# Swapping side chains on a nanobody against a fungal protein

The target is a fungal AdoMet activation domain-containing protein: MVKSDQDVIKDFNKTVNMTADELEKWLKLEASQNSGWSKDDGSGESVGHESGRKIIAILQKNPKKDPSKYDQDDIAHMRKVAAYNKRHLAQEEKAKQDTESNSYKSLKNWGHDAQKS

The starting binder is a nanobody, numbered sequentially along its chain: QVQLVESGGGLVRPGGSLRLSCAASGSDYLFEAMGWYRQAPGKQRELVARITYLDRTNYADSVKGRFTISRDNAKNAVYLQMNSLKPEDTAVYYCNAKEFFGSGEVYWGQGTQVTVSS

This is the structural model for those sequences.
């Protein structure tokens, strides 16, 4: 059974613990450019950076986090973010302990700063 | 162990259509990207199409406008809708997937034959 939109919104807002400003500053740093699959299709942007940009847009559009104000495209991305962070955190205990790890850096691209939890 | 299982290959006349499917067994994985490659006899394996976890797509020039890739993240499945098929599309088609975590493992299916012939 696919999670309801309400549960997805709840999960997203729980796991995305960075503000739009924090995430925007992070994505400008070279450290945020960790290994990931990127395309030579003229974009050059990693999946993680693409996700981070979309998270910033979601946070900026609905700063009060009103569940009734997310559109379906936003909810679709929030579903992907919540699933990513859940699976990543379940597999990578060291993310909370090592700010130099690819795991820690990757989670921040997806809106989760393991040092805050 | 992740295994990719392709289906949907076969024999079709020029101008016809086929839909390829590929699903991952072992369902606990998230894939950063999934895609289709093909190899005709005597040729190198070439990218046909790939799609990221965020649905960004990339196509070989030879298939743009005729083939459409899509994925279902809940099922860990990737699909290739092939329209307006030509004899030069004849090949073994391979599904692949790259996982997000660990060492970034890339998995390959065993391939499915597509034959476009009168």
């Amino acid at each position: 059974m696919v999670k309801s939109d309400q549960d997805v919104i709840k999960d997203f807002n729980k796991t995305v613990n960075m503000t739009a400003d924090e995430l925007e500053k992070w994505l400008k740093l070279e450290a945020s450019q960790n290994s990931g699959w990127s395309k030579d299709d003229g974009s050059g942007e990693s999946v993680g950076h693409e996700s981070g940009r979309k998270i910033i847009a979601i946070l900026q559009k609905n700063p009060k986090k009103d569940p009734s104000k997310y559109d379906q495209d936003d909810i679709a991305h929030m579903r992907k973010v919540a699933a990513y962070n859940k699976r990543h955190l379940a597999q990578e205990e060291k993310a909370k302990q090592d700010t130099e790890s690819n795991s820690y850096k990757s989670l921040k691209n997806w809106g989760h700063d393991a040092q805050k939890s | 162990q992740v295994q990719l299982v392709e289906s949907g290959g076969g024999l079709v006349r020029p101008g016809g259509s086929l839909r390829l499917s590929c699903a991952a067994s072992g369902s606990d994985y998230l894939f950063e990207a999934m895609g289709w490659y093909r190899q005709a006899p005597g040729k190198q394996r070439e990218l046909v199409a790939r799609i990221t976890y965020l649905d960004r797509t990339n196509y070989a020039d030879s298939v743009k406008g005729r083939f459409t890739i899509s994925r279902d993240n809940a099922k860990n499945a990737v699909y290739l809708q092939m329209n307006s098929l030509k004899p030069e599309d004849t090949a073994v088609y391979y599904c692949n997937a790259k996982e997000f975590f660990g060492s970034g493992e890339v998995y390959w299916g065993q391939g499915t034959q597509v034959t476009v012939s009168s």

Every structure and outcome here comes from comparing computer predictions, not from measurement.

1. What do Y29F and F100L do to binding? They impair it in the prediction, and both are dropped. In the binder's CDR3, F100 lay against target V47, Y84 and W110. Leucine keeps only Y84, adding a backbone hydrogen bond to W37, while F29 in CDR1 makes one to target R87. The lost nonpolar contact may outweigh these bonds.

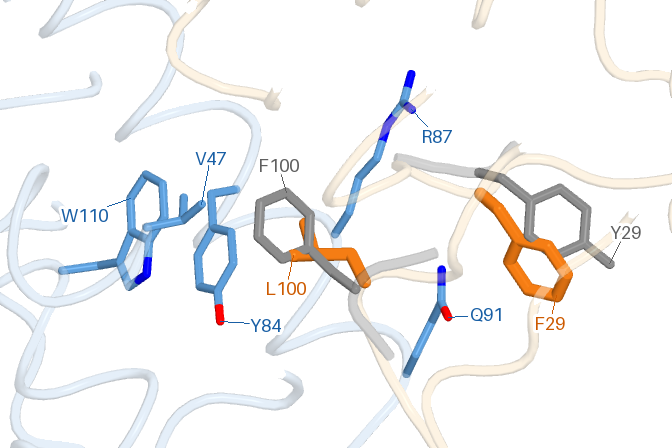
F100L and Y29F near target V47, Y84, R87 and W110, with old side chains gray, new ones orange and target residues blue. The close-ups each come from a single predicted structure, whose polar contacts are dashed; the text goes by what most predictions agree on, which may be fewer bonds.

2. True or false: Y53D and N58D make a weaker binder? True, predicted binding is far weaker, and the nanobody cannot be placed reliably. In CDR2, Y53 rested against target K80 and W110 and hydrogen-bonded to the K80 backbone, whereas N58 only grazed target D41. A short, charged aspartate probably cannot stand in for that ring. Neither swap stays.

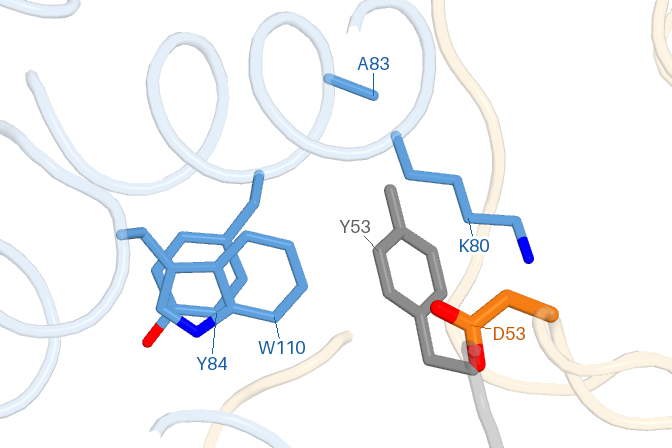
Y53D with target K80, Y84 and W110.

3. Would L30F and R50Y disrupt binding? No, predicted binding looks about the same. Binder position 30 still meets target Y84 and R87, and position 50 still meets W37. Both sites seem to accommodate a ring without profiting from it, so the starting sequence remains the best design so far.

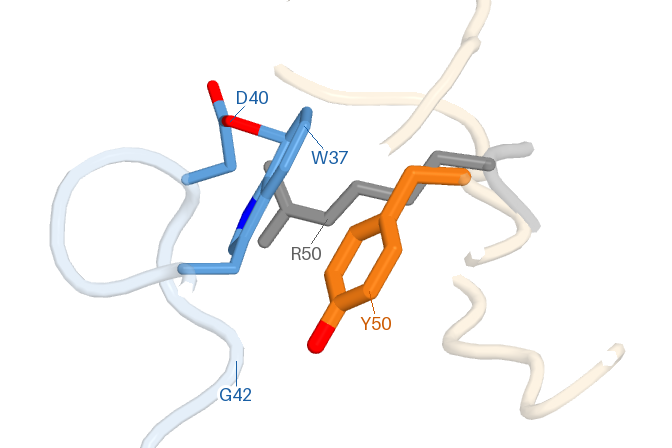
R50Y with target W37, D40 and G42.

4. Would you keep Y53V and L54T or drop them? Drop them; predicted binding suffers badly, with no trustworthy placement. Besides removing the tyrosine, this shortens binder L54, which nestled among target V47, E50, S51, H77, K80 and W110. Two small, branched side chains likely leave this patch underfilled.

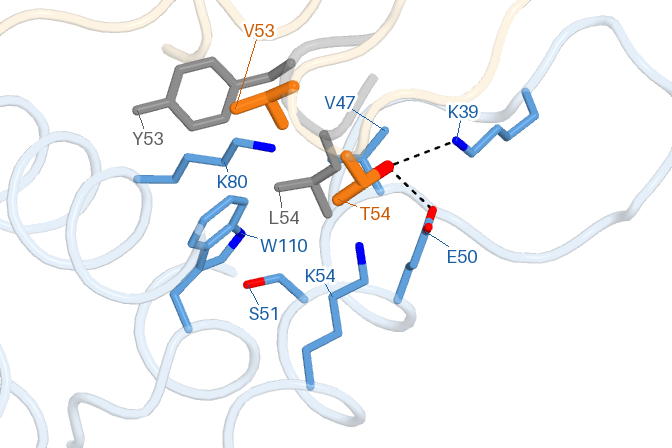
L54T and Y53V with target V47, E50, K80 and W110.

5. How do D28I, Y53F, N58K and V106D affect binding? They weaken it in the model, and all are discarded. F53 touches target Y84 and W110 but, lacking a hydroxyl, loses the bond to the K80 backbone. K58 gains a bond to target D41's backbone, I28 and D106 make no lasting contact, and binder F101 leaves target Q91. The missing hydroxyl is one plausible cause.

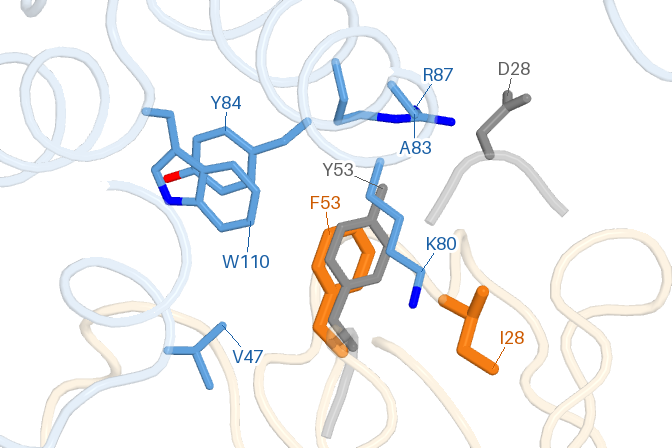
Y53F and D28I with target K80, Y84, R87 and W110.

6. True or false: D28Q, A33L, R50L and F100E weaken the binder? False, predicted binding is stronger, and this becomes the best design so far. The nanobody shifts position. E100 gives up target Y84 and W110, lies along W37, S46 and V47, and hydrogen-bonds to the backbone of V47 and G48, where exposed amides would suit a carboxylate. Q28's backbone bonds to target R87 and Q91, L33 adds S43 to its W37 contact, and L50 moves from W37 to S43. Binder E32 also gains a hydrogen bond to target Y84. No single swap can be credited.

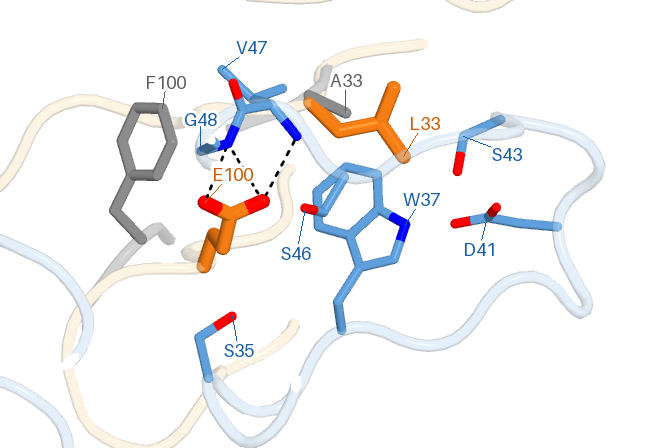
F100E and A33L, with the old binder laid onto the new pose, near target W37, S43, V47 and G48.

7. Would R56T and F101D disrupt binding? Yes, severely in the prediction, so both go. Binder R56 loses its salt bridge to target E50. F101 had been sitting among target Y84, H88, S103, S106 and L107, where aspartate manages just a hydrogen bond to S106. Losing either the charge pair or the ring could be costly.

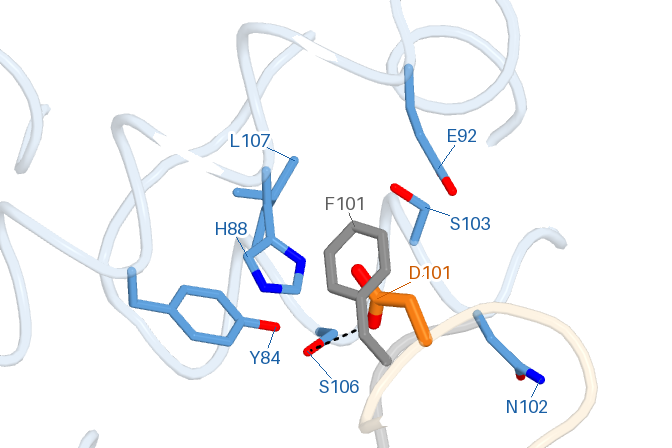
F101D with target Y84, H88, S106 and L107.

8. Would you keep L30I, L54T, E100R and F101M? Drop them; modelled binding suffers. I30 and M101 retain their predecessors' partners, but T54 reaches only target E50. R100 abandons the V47 and G48 backbone bonds for target Q33 and N34, which fits arginine's inability to accept hydrogen bonds through its side chain. Positions 54 and 100 are the likelier culprits.

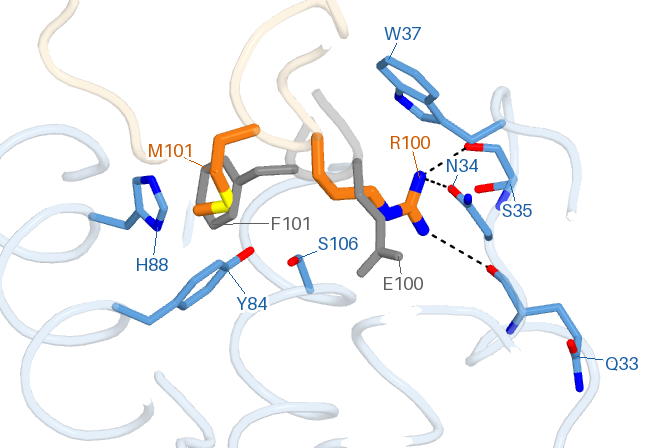
E100R and F101M with target Q33, N34, W37, Y84 and H88.

9. What do L54E and G102V do to binding? They sharply impair it in the model and are set aside. E54 forms salt bridges with target K54 and K80 and a hydrogen bond to H77, but it sits close to negatively charged E50 and loses V47. V102 adds contact with target E92, while binder E100 also slips off V47. Repulsion and lost nonpolar contact may cancel the new charge pairs.

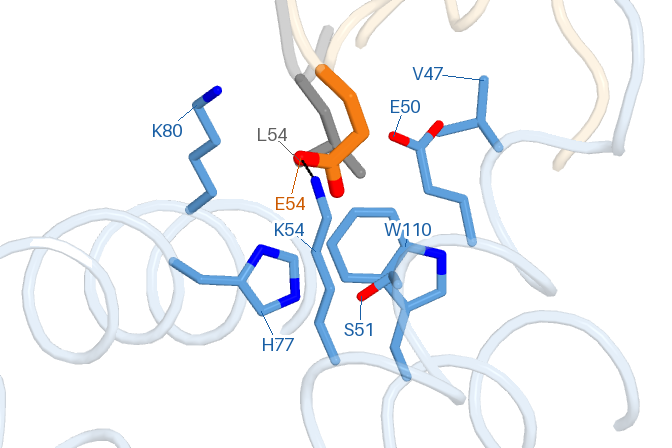
L54E with target E50, K54, H77 and K80.

10. True or false: Q28S, L54F, F101P and S103G give a weaker binder? True, much weaker by prediction, and none is kept. F54 holds all of leucine's partners and adds target W110, while S28 preserves the backbone bonds and G103 gives up only a faint contact. P101, however, loses target Y84, S106 and L107, and binder E32 parts from Y84. Proline may be too compact and rigid here.

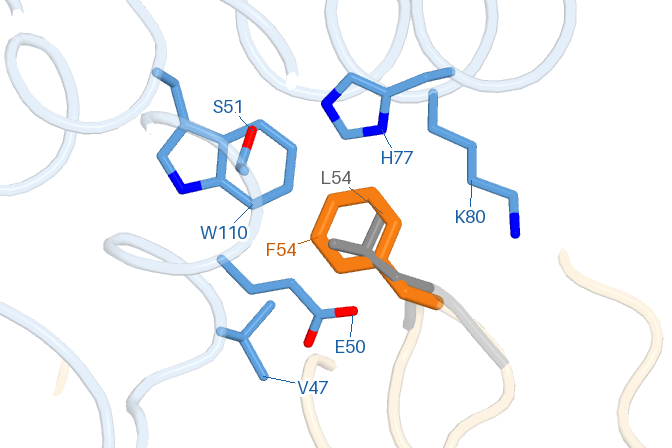
L54F with target V47, E50, H77, K80 and W110.

11. Would F101S and G102Q disrupt binding? Yes, computed binding falls, so both are rejected. S101 hydrogen-bonds to target H88 and S103, and Q102 to target E92. Yet the phenyl ring's broad contact disappears, and binder L30 stops nestling against target Y84 and H88. Polar bonds appear to be poor compensation.

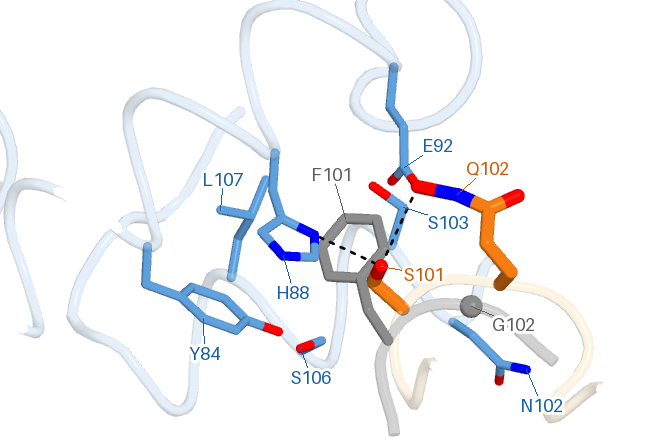
F101S and G102Q with target Y84, H88, E92 and S103.

12. Would you keep F101Y and S103N? Keep them; predicted binding improves, giving a new best design so far. Y101 still lies against target H88, S103, S106 and L107, trades Y84 for E92, and hydrogen-bonds to target S103. Binder N103 bonds to target N102, which serine only brushed. The pair probably helps by adding polar bonds while preserving the ring.

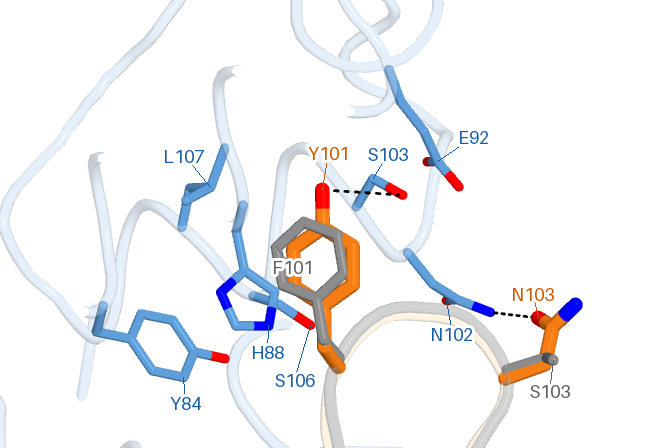
F101Y and S103N with target H88, E92, N102 and S103.

13. How do Y29V, L30D, D55Y and G102K affect binding? They greatly impair it in the prediction, and all are dropped. Binder Y29 now lies against target H88, Q91 and E92, bonding to E92, and valine loses all of this. D30 gains a salt bridge to target R87 but leaves Y84 and H88. Y55 forfeits the salt bridge to target K80, and K102 finds no partner. The damage may well be shared.

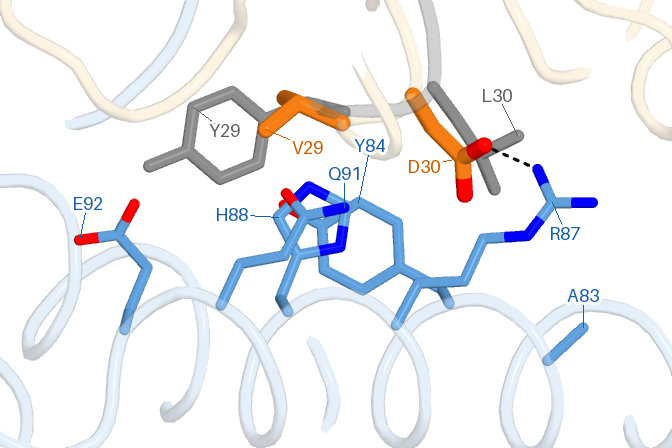
L30D and Y29V with target Y84, R87, H88 and E92.

14. True or false: Q28D and L30D weaken the binder? True, its modelled binding is weaker, so neither stays. D28 loses contact with target Q91. D30 pairs with target R87 and hydrogen-bonds to H88 but gives up leucine's nonpolar fit, including Y84, while binder Y29 lets go of target E92. This surface seems to prefer a hydrophobic residue to a charge partner.

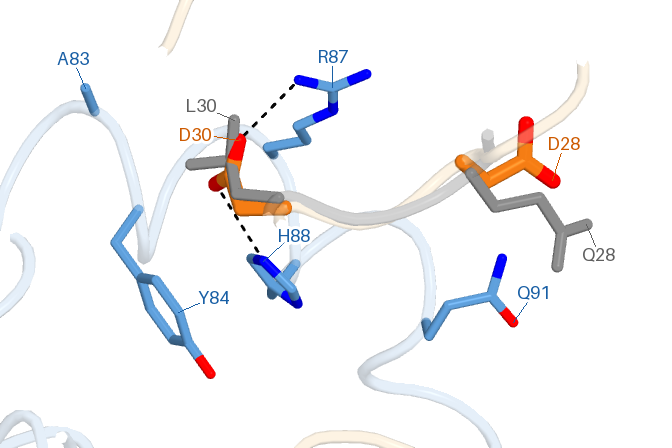
L30D and Q28D with target Y84, R87, H88 and Q91.

15. Would T52G, Y53F, Y101F and G104F disrupt binding? Yes, heavily in the model, and they are discarded. G52 nearly loses target V47. Without hydroxyls, F53 drops its bonds to the target K80 and Y84 backbone, and F101 its bond to target S103. F104 reaches target S35, G36, W37 and N102, but binder E100 loses its snug fit against S46 and V47. The extra ring apparently cannot offset these losses.

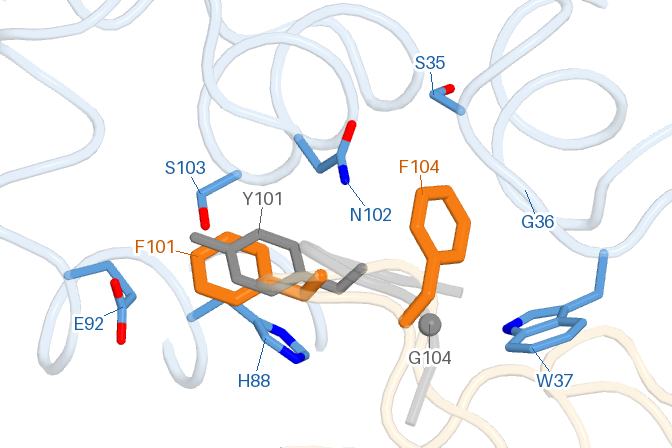
Y101F and G104F with target G36, W37, H88 and S103.

16. Would you keep L30V, L54D, E100I and N103R? Drop them; predicted binding suffers greatly, and no dependable complex emerges. The swaps shrink L30, put a negative charge near target E50, remove E100's carboxylate and replace the partner of target N102. Without a reliable structure, the contacts cannot show which matters most.

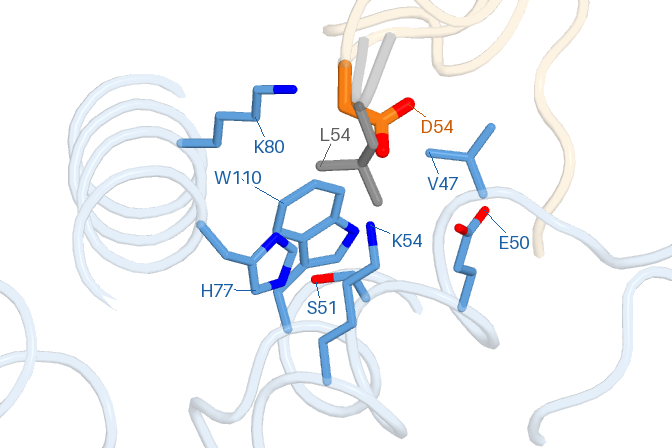
L54D with target V47, E50, H77 and K80.

The best design overall comes from trial 12 and carries D28Q, A33L, R50L, F100E, F101Y and S103N. Its interface is confidently modelled, and it is predicted to bind better than the start: QVQLVESGGGLVRPGGSLRLSCAASGSQYLFELMGWYRQAPGKQRELVALITYLDRTNYADSVKGRFTISRDNAKNAVYLQMNSLKPEDTAVYYCNAKEEYGNGEVYWGQGTQVTVSS

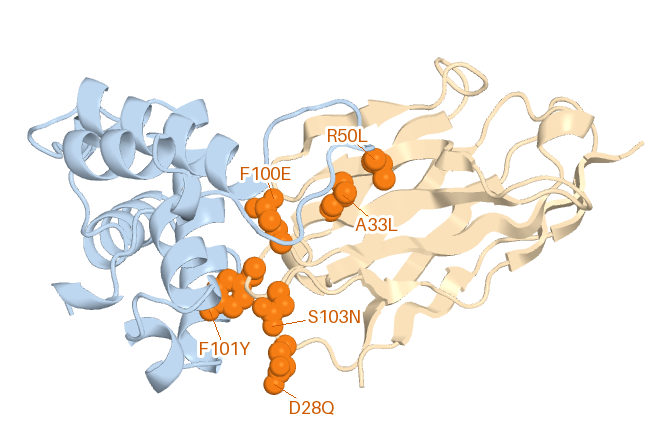
The final complex, with the target pale blue, the binder pale orange and side chains that differ from the start as orange spheres.

So what does this target want? Swaps always came in groups, so each preference is an inference. In CDR1, the predictions favor tyrosine at binder position 29, beside target H88, Q91 and E92, and a sizeable hydrophobic residue at 30, against Y84 and R87. In CDR2, they favor Y53 with its hydroxyl bonded to target backbone, leucine at 54 among target V47, H77 and W110, and D55 and R56 paired with target K80 and E50. In CDR3, they favor glutamate at 100 for the target V47 and G48 backbone, an aromatic ring at 101 against H88 and L107, and tyrosine there together with N103, which bonds to target N102.

The predictions argue against acidic residues at binder positions 30, 53, 54 and 101, against shrinking 29, 53, 54 or 101, and against replacing E100. Added polar bonds look most useful when the nonpolar contact around them survives.